A Three-Helix Minibinder for a LytTR DNA-Binding Domain

A tryptophan on a β-strand is the most distinctive residue of the site examined here: broad, aromatic and largely nonpolar, it offers a binder a wide surface to cover. The target is a LytTR family DNA-binding domain-containing protein from Eubacteriales, and LytTR domains are best known from bacterial transcription regulators. The binder is a minibinder of 73 residues that folds into three helices.

Target sequence: MQTGFGSFFENDLCLPAHKFPINVNRTIILLDIRQIVYIETCCRSCIIHTVSRDYTENQLLGEYEKRLSSCGFYRIHKSYLINLNYISEMFPWANNSMAVKMQGFEKEILPVGREKIKQFKQIIGV

Starting binder sequence: SPMTALDRLGEKFVEVLDAMVDAGLPHGADRDFRRNSAEWLEKHAGRATDAQIDALRREFQARLEEIERLRRQ

Structure prediction before any mutation:
Amino acid sequence: MQTGFGSFFENDLCLPAHKFPINVNRTIILLDIRQIVYIETCCRSCIIHTVSRDYTENQLLGEYEKRLSSCGFYRIHKSYLINLNYISEMFPWANNSMAVKMQGFEKEILPVGREKIKQFKQIIGV
Amino acid sequence: SPMTALDRLGEKFVEVLDAMVDAGLPHGADRDFRRNSAEWLEKHAGRATDAQIDALRREFQARLEEIERLRRQ
Repeated sequence: MQTGFGSFFENDLCLPAHKFPINVNRTIILLDIRQIVYIETCCRSCIIHTVSRDYTENQLLGEYEKRLSSCGFYRIHKSYLINLNYISEMFPWANNSMAVKMQGFEKEILPVGREKIKQFKQIIGV
Repeated sequence: SPMTALDRLGEKFVEVLDAMVDAGLPHGADRDFRRNSAEWLEKHAGRATDAQIDALRREFQARLEEIERLRRQ
């Protein structure tokens, strides 16, 4: 028996890796990271779009990027952090333009920032 | 490679969307813009002439200038 034995004893109070606490109206909600589709900036807050409902938290998008970058999330634009597992379509308008549609939100497109396109294509493998 | 009319439209789309967010416009405004743009792409991509594409780009430019004017107030 090996793997994580020391980590278990020293980190017993850590939340499960897929739980993501947010503060909504003084209530702490534990989101399931696997249910988060994308997060966007709105007015000094962020809207967290999940498969079931939206949440709004007074937080910077960069803080979500920091906490979620190792969990399959990518900042495609200053306003959008997306879960790569929920990309429905990618729309290359032209050589230097790209947008995505997210599962459950296909009526909208989210632009990929010009400076992000090269790395984003590498991540997706296109 | 030279930019096509469609490339120039795509860059202007991002500029307008960024300006909406930076100006703090109601969230519905940027969502509507994204939806209308997706609908236009579905209907016209691959069929629009360069003149039609450039006409839309100029409309986006006019919208950008309107947003910038409102920010200065």

The tryptophan is W93 of the target. Around it lie nonpolar and aromatic neighbors (Y80, A94, I109, P111), basic residues (K78, K101, K107), two acidic ones (E40, E108) and a loop with N95 and N96. No binding was measured: structures and effects alike are the output of a prediction model. For the starting design, that model could not settle on a way for the binder to dock. Each round below altered the current best design, called the template.

Round 1. G10->A, in the binder's first helix, was predicted to be helpful, and the mutant became the template. What G10 did before cannot be said, because the starting design had no reliable docked arrangement. In the mutant, A10 rested against the target's W93. Glycine has no side chain to offer, so the likely gain was a small nonpolar contact with the tryptophan, perhaps along with a steadier helix.

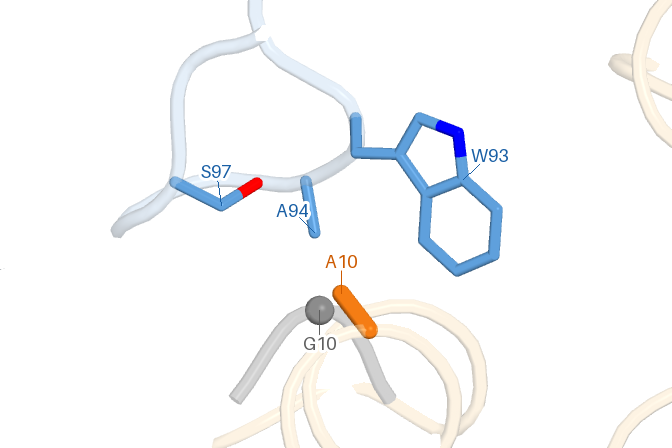
Close-up of G10->A, with the old side chain in gray, the new one in orange and target residues W93, A94 and S97 in blue. These views use one predicted model apiece and draw its polar contacts as dashes; the discussion ignores those that don't recur across predictions.

Round 2. D30->P, near the start of the second helix, was expected to help by a large margin, and it was carried forward. In the template, D30 sat close to the target's E40, so two negative charges faced each other. P30 made no lasting contact with the target. The benefit therefore probably came from removing a repulsion, not from adding an attraction.

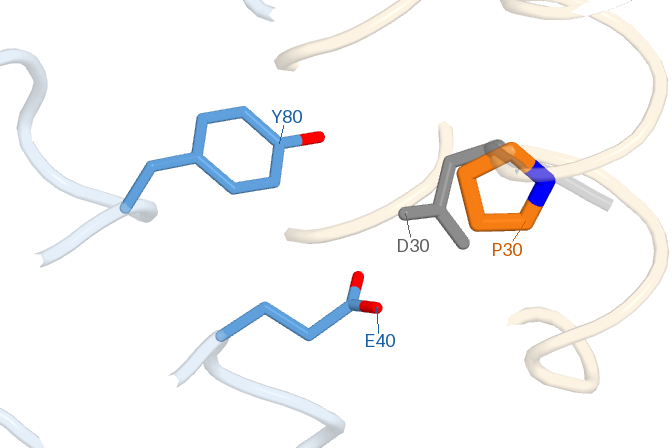
Close-up of D30->P beside target residues E40 and Y80.

Round 3. A10->I put a larger nonpolar side chain at the position altered in round 1. The predicted effect was negative, and the template kept A10. I10 still touched W93 and also reached A94 and S97, while the binder's E42 gained a contact with I109. Elsewhere, three of the binder's contacts disappeared: F13 with I109, L17 with Y80, and R31 with E108. The bulkier side chain may have shifted the helix enough to cost more than it gained.

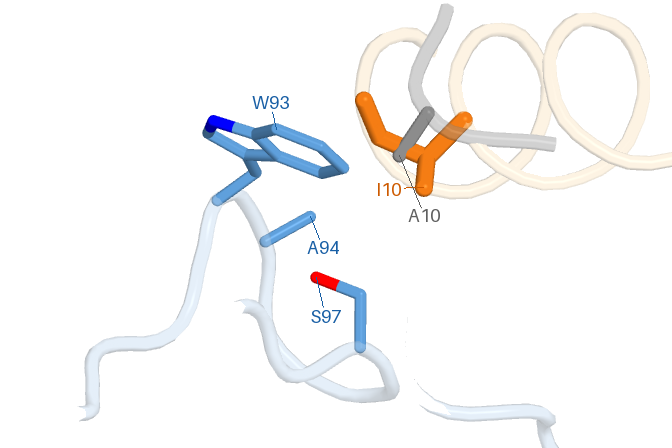
Close-up of A10->I beside target residues W93, A94 and S97.

Round 4. G24->Y, in the loop between the first two helices, was predicted to be very harmful, and the template stayed unchanged. G24 had only grazed the target's C43, so little direct contact was at stake. With Y24 the model found no dependable docking, which leaves no new contacts to compare. A large aromatic side chain may simply not fit where glycine had been.

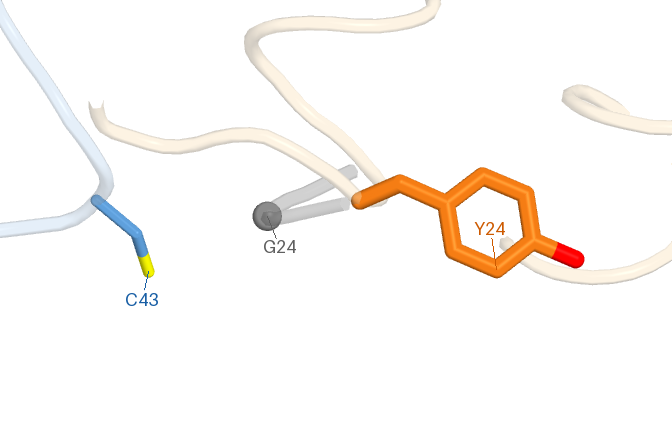
Close-up of G24->Y beside target residue C43, with the variant laid onto the earlier design's pose.

Round 5. D7->H, near the beginning of the first helix, was predicted to weaken binding severely, and it was not kept. D7 had lain against the target's A94 and formed hydrogen bonds to the backbone of N95 and N96, as well as one to N96 itself. With H7 the docked arrangement was no longer reliable. Losing the aspartate's hydrogen bonds is a plausible cause, since the larger histidine cannot be assumed to replace them.

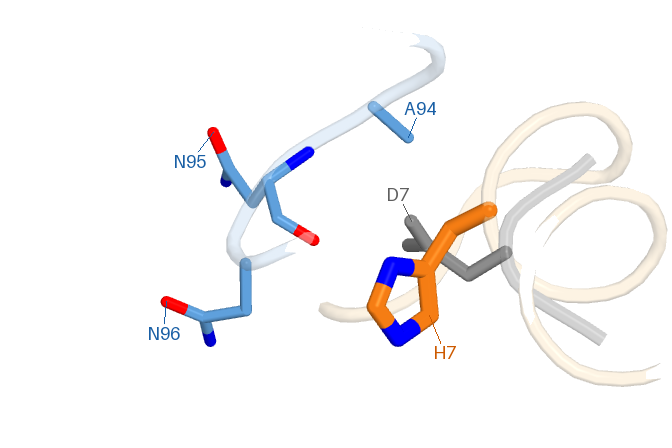
Close-up of D7->H beside target residues A94, N95 and N96.

Round 6. S37->D, in the second helix, sent computed binding sharply down, and the template retained S37. The serine had made only light contact with the target's W93 and I109. No trustworthy pose emerged for D37, so its own contacts are unknown. A negative charge is poorly suited to a place beside a tryptophan and an isoleucine, which may explain the result.

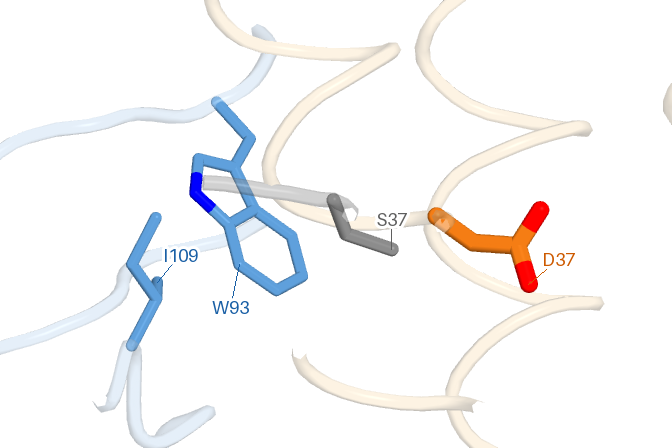
Close-up of S37->D beside target residues W93 and I109.

Round 7. S37->T + F60->Y joined a mutation in the second helix to one in the third. The pair was predicted to strengthen binding, and both mutations entered the template. T37 now pressed against W93, where S37 had only brushed W93 and I109. Neither F60 nor Y60 had a lasting contact with the target. Elsewhere in the binder, R34 gained a hydrogen bond to the backbone of I109, and D7 came against N95 but lost its hydrogen bond to N96 itself. Threonine's extra methyl group suits the tryptophan, yet the two mutations were never separated, so neither can claim the improvement.

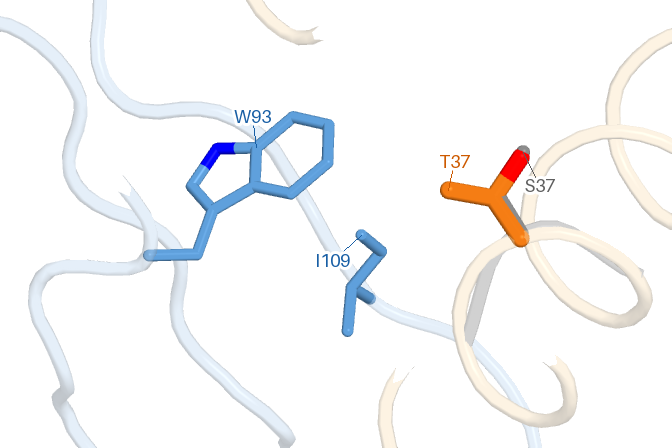
Close-up of S37->T beside target residues W93 and I109.

Round 8. V21->T + R34->V changed the first and second helices together. The combination was expected to hurt badly, and the template kept V21 and R34. V21 had touched the target's T41. R34 had done far more: a salt bridge with E40, a hydrogen bond to Y80, another to the backbone of I109, and contacts with Y80, E108 and L110. No reliable pose remained for the double mutant. Valine cannot supply arginine's charge or hydrogen bonds, so R34 is the likelier source of the loss, though the pair does not prove it.

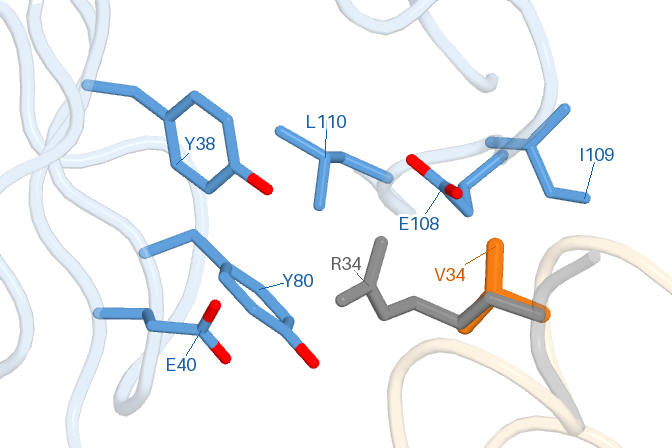
Close-up of R34->V beside target residues Y38, E40, Y80, E108, I109 and L110, with the variant laid onto the earlier design's pose.

Round 9. D7->E kept the negative charge but lengthened the side chain. It was predicted to be harmful, though less drastically than histidine had been, and D7 stayed. In the template, D7 made hydrogen bonds to the backbone of N95 and N96 and lay against N95. E7 kept none of these and rested on A94 instead. Charge alone was evidently not enough; the shorter acid seems to fit this loop better.

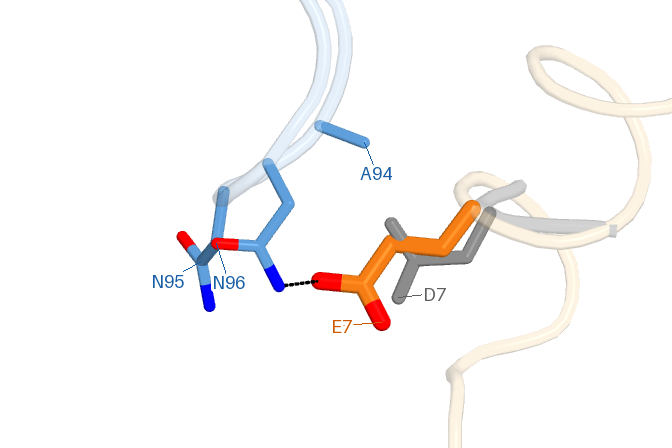
Close-up of D7->E beside target residues A94, N95 and N96.

Round 10. D18->S, in the first helix, was predicted to weaken binding greatly, so the template held on to D18. The aspartate had formed a hydrogen bond to the target's H77 and lain against K78. S18 had only loose contact with both. Serine is smaller and uncharged, which probably makes it a poor partner for a basic lysine.

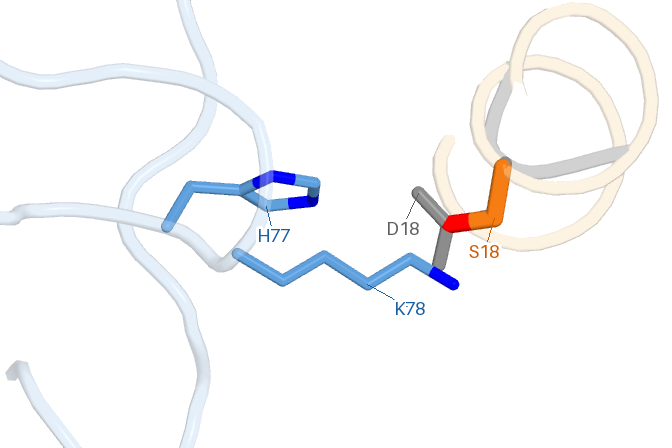
Close-up of D18->S beside target residues H77 and K78.

Round 11. A38->G, in the second helix, was predicted to be harmless, with computed binding about level. It offered no clear gain, so A38 remained in the template. A38 had rested on the target's E108 and I109, whereas G38 only skimmed I109. The binder's R34 meanwhile gained a contact with I109, which may have made up for the small loss.

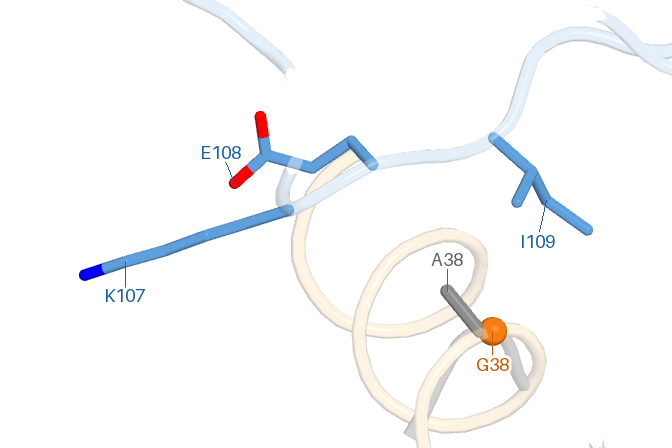
Close-up of A38->G beside target residues K107, E108 and I109.

Round 12. L6->Q, near the beginning of the first helix, left predicted binding essentially unchanged, and the template kept L6. The leucine had covered parts of W93 and A94. Q6 formed a hydrogen bond to W93 instead, and the binder's D7 gained a contact with A94. One kind of interaction seems to have stood in for another, as tryptophan can take part in both.

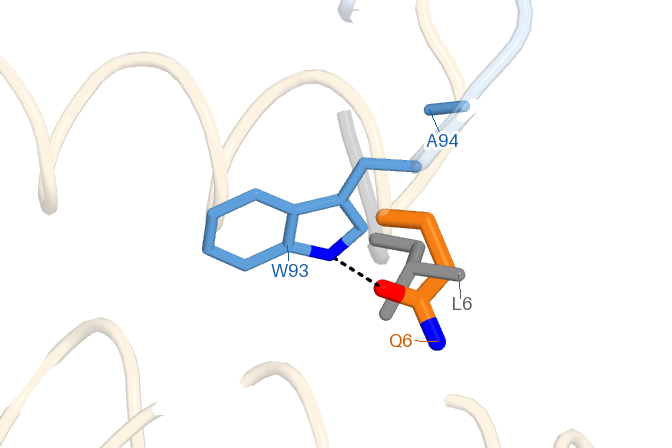
Close-up of L6->Q beside target residues W93 and A94.

Round 13. L17->V, in the first helix, was expected to hurt a great deal, and L17 was retained. The leucine had filled space against the target's Y80 and P111; V17 made only slight contact with Y80. The binder's V21 also lost its contact with T41. Two gains, D7 against A94 and a salt bridge from R34 to E108, did not compensate. Valine is nonpolar too, so the shorter reach is the probable fault.

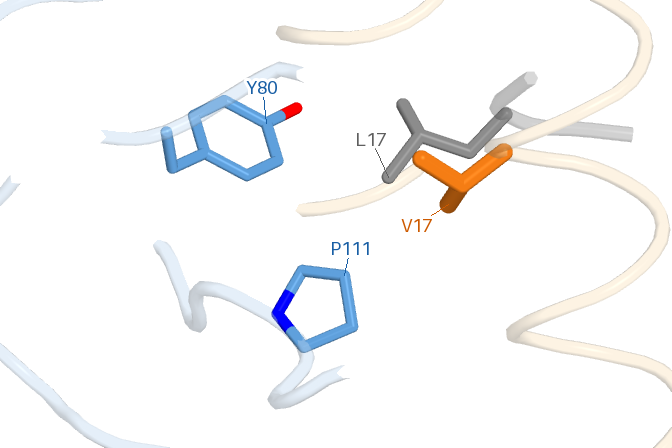
Close-up of L17->V beside target residues Y80 and P111.

Round 14. L9->K, also in the first helix, had a strongly negative predicted effect, and the template was left as it was. L9 had lain against W93. With K9 the model gave no dependable pose. Exchanging a nonpolar side chain for a charged one probably sacrificed hydrophobic contact with the tryptophan.

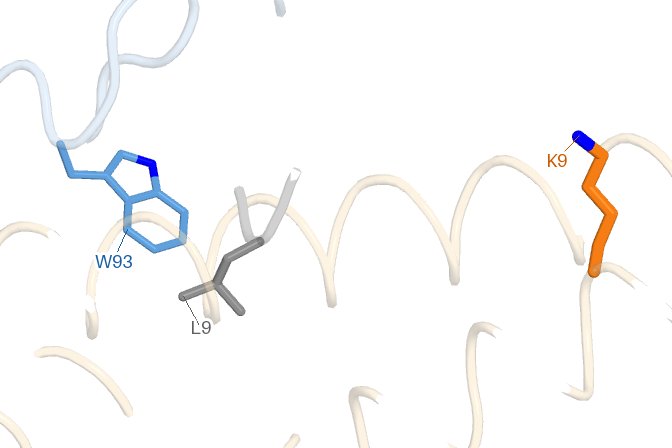
Close-up of L9->K beside target residue W93, with the variant laid onto the earlier design's pose.

Round 15. D18->E + R35->P altered the first and second helices at once. Computed binding went down steeply, and neither mutation was adopted. D18 had its hydrogen bond to H77 and its contact with K78; R35 had a salt bridge with E108 and lay along K107 and E108. The docked arrangement became unreliable, so the damage cannot be divided between the two. Proline does remove arginine's positive charge, and it tends to disrupt a helix.

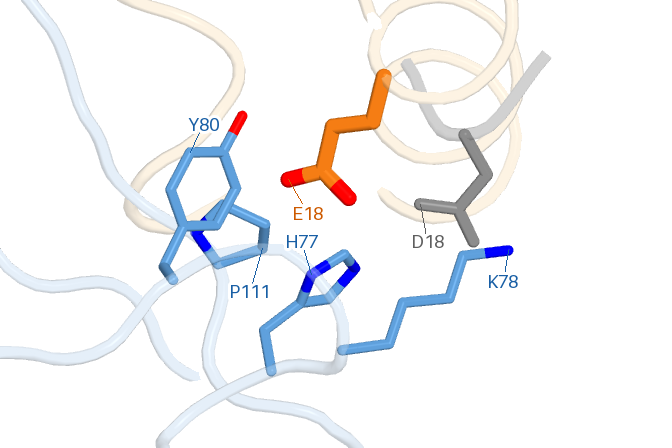
Close-up of D18->E beside target residues H77, K78, Y80 and P111, with the variant laid onto the earlier design's pose.

Round 16. P26->V, in the loop leading to the second helix, was predicted to be very harmful, and P26 stayed. The proline had only grazed the target's C42 and C43, and V26 gave no reliable pose. Such slight contacts do not account for so large an effect. Proline's rigidity may help to hold the loop in shape.

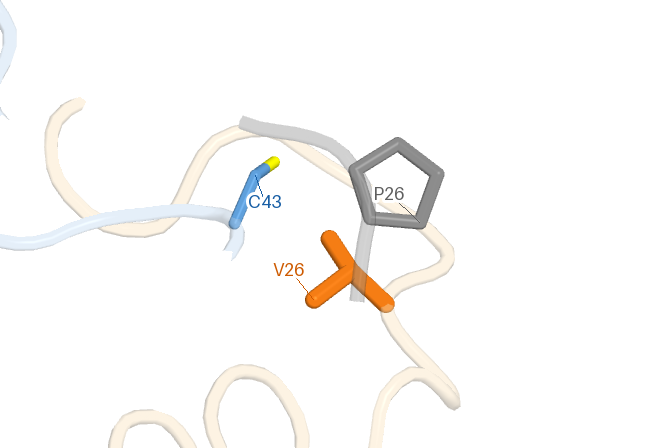
Close-up of P26->V beside target residue C43, with the variant laid onto the earlier design's pose.

The best design overall was the template set in round 7, which carries G10->A, D30->P, S37->T and F60->Y. It was predicted to be far better than the starting design, with a confidently modelled interface.

Final binder sequence: SPMTALDRLAEKFVEVLDAMVDAGLPHGAPRDFRRNTAEWLEKHAGRATDAQIDALRREYQARLEEIERLRRQ

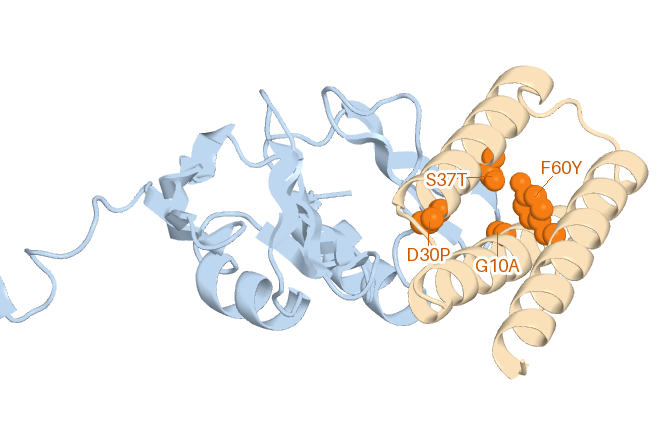
The whole final complex, with the target in pale blue, the binder in pale orange and the side chains that differ from the start shown as orange spheres.

What this target wants, as far as the predictions go, is a nonpolar surface over W93 framed by well-placed charges. They favor leucine at positions 9 and 17, and a small alanine at 10, where both glycine and isoleucine fared worse. Position 6 accepted leucine or glutamine, and position 38 alanine or glycine. Threonine at 37 looks suitable, though it was tested only alongside F60->Y; aspartate there should be avoided.

Among the polar positions, aspartate is favored at 7, facing the N95 and N96 loop, and at 18, facing H77 and K78. Glutamate was worse at 7, and at 18 it was tried only in a failing pair. Arginine at 34 and 35 meets the acidic E40 and E108, but both were replaced only in combinations, so their importance is an inference. D22 and E42 form salt bridges with K78 and K101 and were never varied. An acid near E40 is best avoided, as D30->P suggests. In the loop, the predictions favor keeping G24 and P26, more likely for shape than for contact.